# Varying a minibinder against ribosomal protein uL22

The target is large ribosomal subunit protein uL22 from Mesoplasma florum.

Target sequence: MEAKAYLNMIRISPRKVRLVADTIRNKPVAAAIATLYNLDKRSAEPVLKLLNSAIANAVNNNGMDADKLFVKTIFVNEGPTLKRFRPRAHGRAYEILKRTSHVTIIVSDERI

Starting binder, the first baseline: SREALRREVERLFAEAQREGSARDIIIAVTYALSPGGERRAERQLRRIRNPRLRAIGEEILRILRELRAQ

Folding the sequences together gives this model.
């Protein structure tokens, strides 16, 4: 049995989010929580909230045992690139590109 | 240090599993991560009848709050 959660349009690049996602893949949810609380990375808090949502879906919606949950899958897709313009001296502006990410997590109580 | 605190959280979760189950502690942690969920997390832990298991859960929450405050 599985439960999913999604976190879309976060303003952190996919490469940076994947570094954090990789630290919790295949871990029991207890170990994943501890790992994410330790990380001094910008992506750690959003990924921890995402994991929390997946656990809540598993327990509240599917009646799964939290003690048996592990991170089966976590993956990051590229979201849209947002354009920002910043003023500069002499009346000039320049374009800044802000990458975004879509993150999917799946927790399961069945190991293969 | 943050790494020492993380290792202690992992050790405490493993101890909870040996004492019975970490199920109710994990649920309490999910409540504590929600905005305004601290009272709900405390209520969840108070429902644990095993006093040793309840003490483990309380210590986990204390450490996670310390990590969050850093």
């Amino acid at each position: 049995m599985e439960a999913k959660a999604y976190l879309n349009m976060i303003r952190i690049s996919p490469r940076k989010v994947r570094l954090v996602a990789d630290t919790i893949r295949n871990k029991p949810v207890a170990a994943a929580i501890a790992t994410l609380y330790n990380l001094d990375k910008r992506s750690a808090e959003p990924v921890l909230k995402l994991l929390n949502s997946a656990i809540a879906n598993a327990v509240n919606n599917n009646g799964m045992d939290a003690d048996k949950l592990f991170v089966k899958t976590i993956f990051v897709n590229e979201g849209p690139t947002l354009k920002r313009f910043r003023p500069r001296a002499h009346g000039r502006a320049y374009e800044i590109l802000k990458r975004t990410s879509h993150v999917t997590i799946i927790v399961s109580d069945e190991r293969i | 240090s943050r790494e020492a605190l993380r290792r202690e959280v992992e050790r405490l979760f493993a101890e909870a599993q040996r004492e019975g189950s970490a199920r109710d502690i994990i649920i309490a942690v999910t409540y504590a991560l929600s905005p305004g969920g601290e009272r709900r997390a405390e209520r969840q832990l108070r429902r644990i009848r095993n006093p040793r298991l309840r003490a483990i859960g309380e210590e986990i929450l204390r450490i996670l709050r310390e990590l969050r405050a850093q």

All structures and outcomes here are computed predictions, not measurements.

## Mutant 1

Where does a mutant with E3->H, S21->Y and L67->F land relative to the baseline? Far below it, with no reliable predicted pose. In the baseline, binder E3 in helix 1 and the loop residue S21 hydrogen-bond to target N38 and D67 respectively, while binder L67 in helix 4 rests against target Y37. Bulky rings may disrupt these contacts, but no single mutation can be blamed.

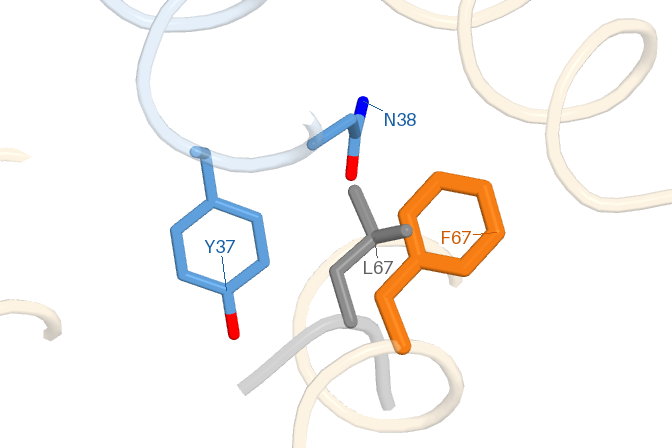
L67->F near target Y37 and N38, with the old side chain gray, the new one orange and target residues blue. Only one of the repeated predictions is pictured each time, with dashes for its possible hydrogen bonds; the discussion ignores those that don't recur across predictions.

## Mutant 2

Does R68->L leave predicted binding intact? No, it impairs it. This helix 4 arginine hydrogen-bonds to target Y37, whereas leucine only leans on target Y37 and K41. Binder Q17 and T30 also lose hydrogen bonds. Nonpolar contact seems a poor substitute for arginine's polar tip.

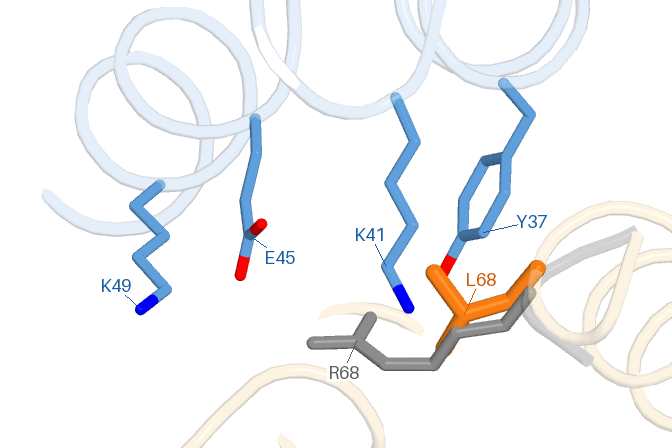
R68->L beside target Y37, K41 and E45.

## Mutant 3

After A22->P and I26->A, both in helix 2, how well is the binder expected to bind? Far less well, and its placement becomes uncertain. Binder A22 only grazes target D67, but binder I26 nestles against target V29 and A66. Alanine may leave a hydrophobic gap, or proline may constrain the backbone unfavorably.

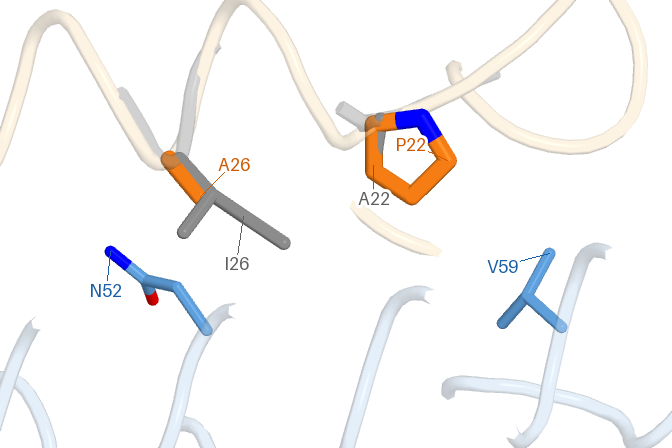
I26->A and A22->P with target N52 and V59, the old binder overlaid on the new pose.

## Mutant 4

Where does the pairing of I26->M and R68->N rank? Far below the baseline, with no dependable model of the complex. Flexible methionine replaces the branched side chain against target V29 and A66, and asparagine may be too short for arginine's hydrogen bond to target Y37. Either could be responsible.

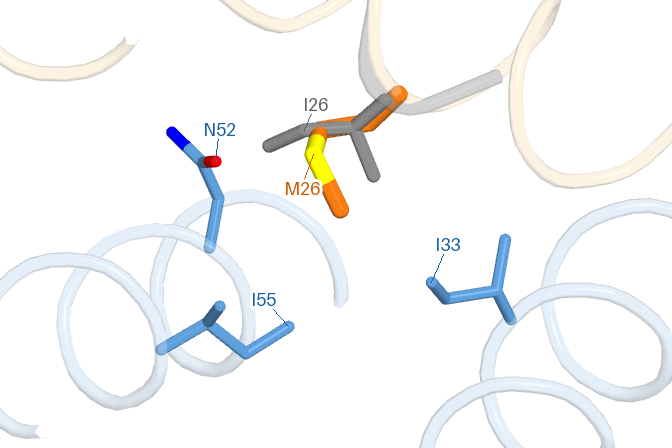
I26->M with target I33, N52 and I55, the old binder overlaid on the new pose.

## Mutant 5

Does predicted binding survive L67->E unharmed? Probably not. Glutamate keeps leucine's contact with target Y37 and adds a hydrogen bond to target N38, but binder R2, E3 and R6 each give up a contact with that pair while new ones form nearby. The added bond may come at the cost of unsettling helix 1.

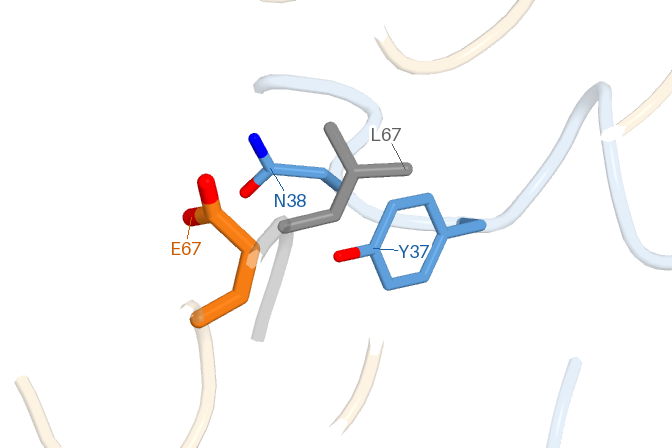
L67->E beside target Y37 and N38.

## Mutant 6

After F13->I, A22->K and T30->H, how well is the binder predicted to bind? Much less well, with no trustworthy pose. In the baseline, F13 in helix 1 covers target A30, binder A22 brushes target D67, and T30 in helix 2 meets target N52 and I55. Losing the ring at 13 or crowding position 30 might hurt, but the effects cannot be separated.

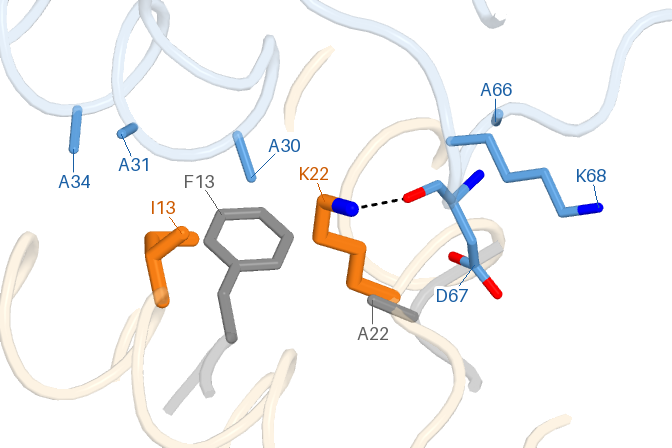
A22->K and F13->I near target A30, A34 and D67.

## Mutant 7

Where does A22->H land in the predictions? On par with the baseline. Alanine scarcely reaches target D67, while histidine lies against it and hydrogen-bonds to it. Binder Q17 loses its own hold on that aspartate, however, so gains and losses may cancel. The mutation is not kept.

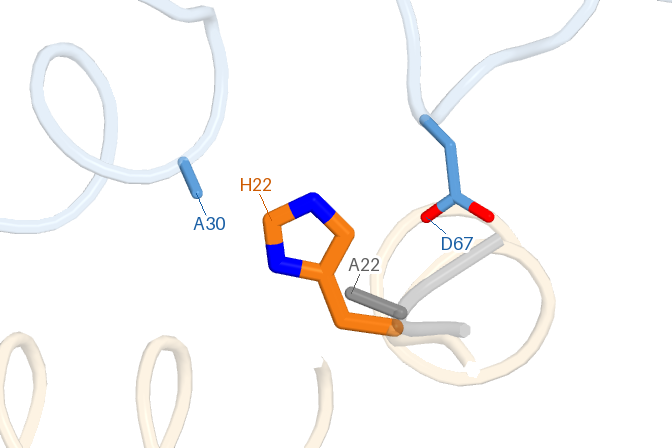
A22->H beside target A30 and D67.

## Mutant 8

Do R2->N, I26->V and T30->Y preserve predicted binding? No, they impair it severely, leaving the pose unresolved. Binder R2 in helix 1 normally hydrogen-bonds to the backbone of target Y37 and N38, which asparagine may not reach. Valine offers less bulk to target V29 and A66, and tyrosine may crowd target N52 and I55.

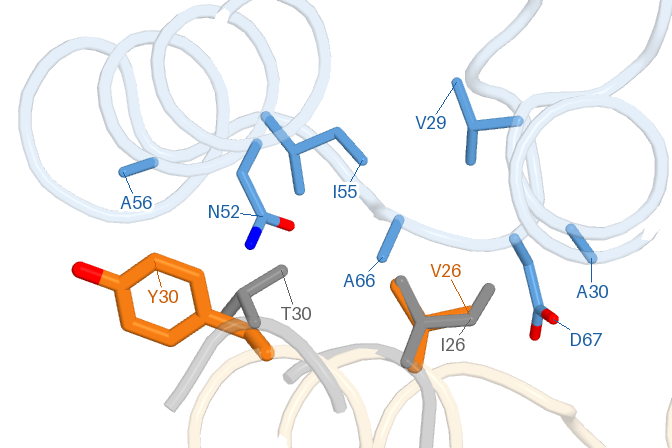
I26->V and T30->Y among target V29, N52, I55 and A66.

## Mutant 9

With F13->S and V29->Y, how well should the binder bind? Less well, by prediction. Serine still touches target A30, and tyrosine in helix 2 extends valine's contact with target I33 to A34. The binder shifts, and its R6 leaves target A34, suggesting that the redistributed bulk seats it less comfortably.

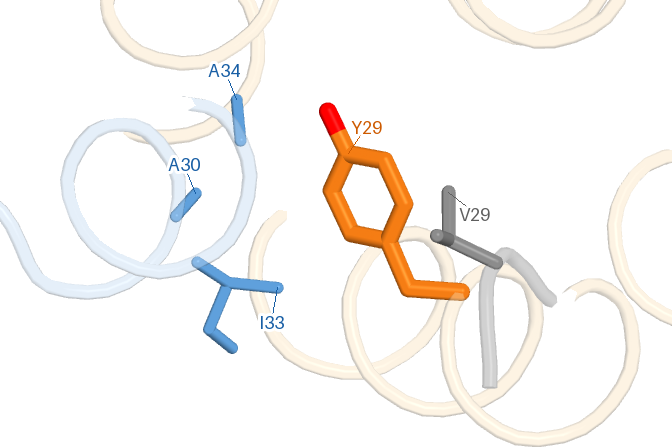
V29->Y with target A30, I33 and A34, the old binder overlaid on the new pose.

## Mutant 10

Where does L64->V stand against the baseline? Far below it, and no convincing pose is predicted. This helix 4 leucine lies against target Y37. Valine is shorter and less suited to helices, so it may fail to reach the ring or to support the binder's fold.

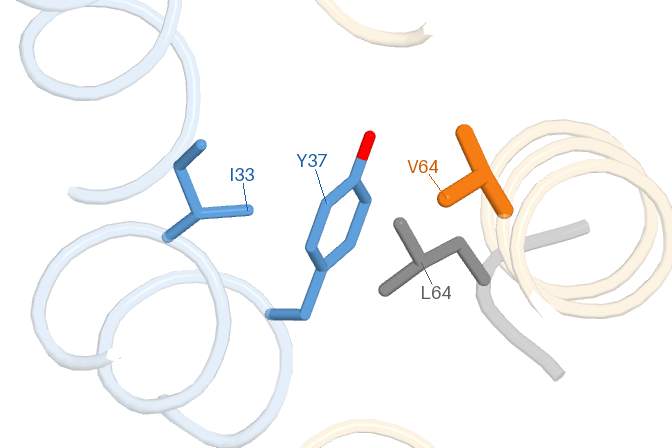
L64->V near target I33 and Y37.

## Mutant 11

Do Q17->R, I27->F and Y31->E leave predicted binding intact? Yes, and they greatly improve it, making this mutant the new baseline. In helix 2, binder I27 hardly reaches target V59, but phenylalanine spreads across target I55, A56 and V59. Binder R17 in helix 1 touches target D67 without glutamine's hydrogen bond, and binder E31 skims target N52, where tyrosine has no steady partner.

The pose shifts, bringing binder I26 against target I55. Fuller coverage of this hydrophobic helix face is a plausible explanation, though no mutant isolates the phenylalanine.

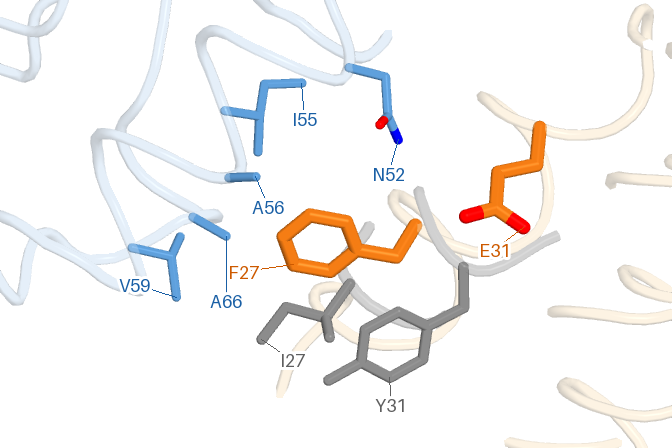
I27->F and Y31->E beside target N52, I55, A56 and V59.

## Mutant 12

After L67->M, how well is the binder expected to bind? Less well than the new baseline. Methionine touches target Y37 and N38 just as leucine does, so the local contacts do not explain the drop. Elsewhere, binder I26 leaves target V29, and binder L64 leaves target I33.

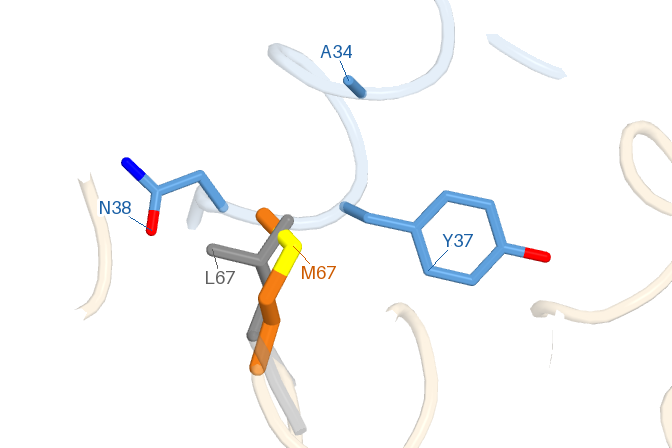
L67->M beside target A34, Y37 and N38.

## Mutant 13

Where do R6->T and L33->W place the binder? Slightly below the baseline in the predictions. Threonine in helix 1 keeps arginine's contact with target A34. In the loop, tryptophan retains leucine's partners, target Y37, E45 and L48, adds L36 and A44, and hydrogen-bonds to E45. Yet binder I26 slips off target V29 and A66, which may offset the wider footprint.

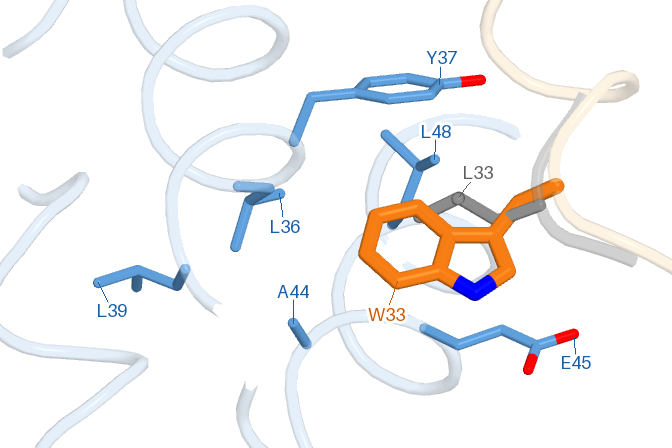
L33->W among target L36, Y37, A44, E45 and L48.

## Mutant 14

Does predicted binding hold up under L33->P, L67->M and R68->L? No, it weakens. Proline loses target E45, and methionine keeps the same partners. Leucine at 68 stays on target Y37 but gives up arginine's contact with target K41 and its hydrogen bond to the backbone of target L39. Both helix 4 mutations have already fared worse alone, so proline need not be the cause.

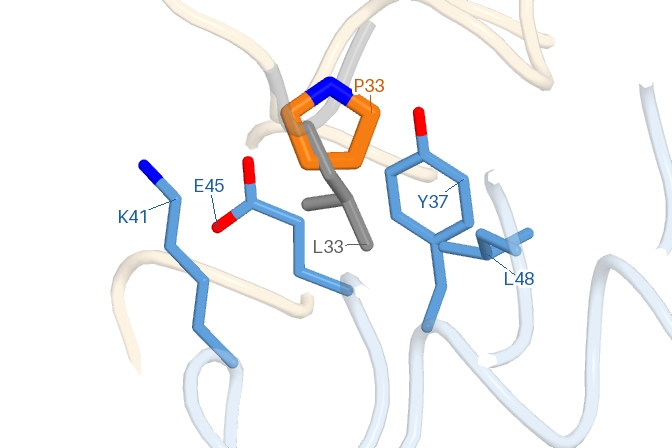
L33->P near target Y37, K41, E45 and L48.

## Mutant 15

After A22->M, how well is the binder predicted to bind? About as well as before, so alanine stays. Both residues hydrogen-bond to target D67 through their backbone, and methionine also rests against it. As with histidine, the larger side chain seems to bring little net benefit.

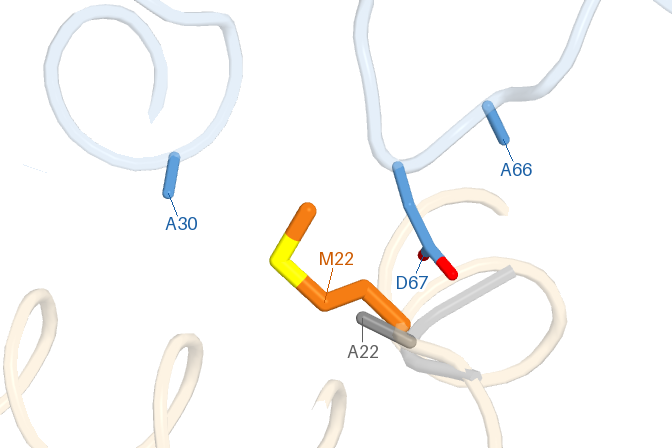
A22->M near target A30, A66 and D67.

## Mutant 16

Where does L33->P alone land relative to the baseline? Slightly above it in the predictions, and it is carried forward. Leucine touches target Y37, E45 and L48, while proline here keeps only E45, so the contacts do not account for the gain. Proline may help by stiffening the loop.

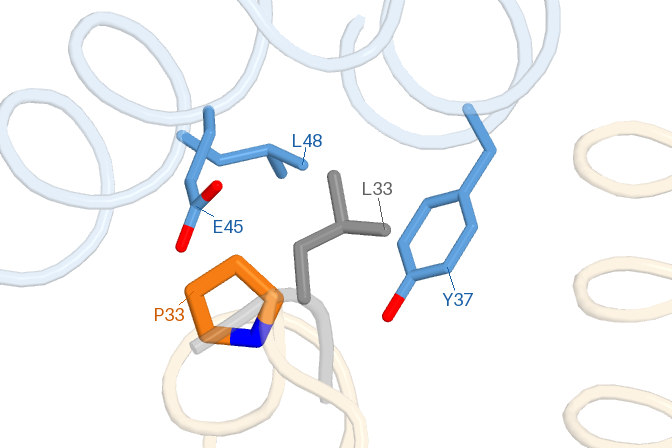
L33->P beside target Y37, E45 and L48.

## Mutant 17

Do V29->A and L67->M leave predicted binding intact? Yes, they improve it slightly, and both are kept. Alanine loses valine's contact with target I33 but retains the backbone hydrogen bond to target Y37. Methionine, like leucine, meets target Y37 and N38, while binder R2 and E3 gain hydrogen bonds along target Y37 to L39. Since L67->M alone lowers the earlier baseline, its effect may depend on the alanine or on binder P33.

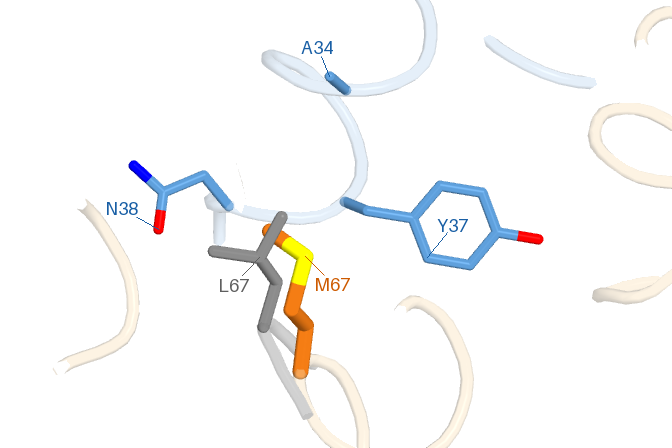
L67->M near target A34, Y37 and N38.

## What this target wants from a binder

Mutant 17 is the best design overall, ranking far above the start with a confidently predicted interface. It carries Q17->R, I27->F, V29->A, Y31->E, L33->P and L67->M.

Final sequence: SREALRREVERLFAEARREGSARDIIFAATEAPSPGGERRAERQLRRIRNPRLRAIGEEILRILREMRAQ

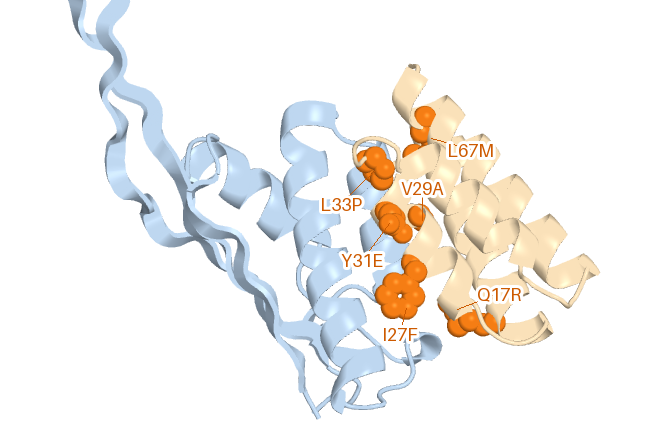
The final complex, with the target pale blue, the binder pale orange and side chains that differ from the start as orange spheres.

The predictions favor a hydrophobic face on helix 2, with branched I26 and aromatic F27 covering target V29, I33, I55, A56, V59 and A66. Beside them, the binder's small polar T30 hydrogen-bonds to target N52. Every mutant altering binder I26 or T30 ranks far lower, although each carries other mutations too.

Around target Y37 and N38, they favor leucine at binder position 64, arginine at 68 and, depending on context, leucine or methionine at 67. Helix 1 adds hydrogen bonds from R2 and E3 and lays its aromatic F13 over target A30. Binder position 22 tolerates alanine, histidine or methionine beside target D67, and proline has a slight edge at binder position 33.

The predictions argue against valine at binder position 64, leucine at 68 and probably glutamate at 67. Nor do they reward extra contacts as such: a larger side chain can touch more of the target while the binder loses its hold elsewhere.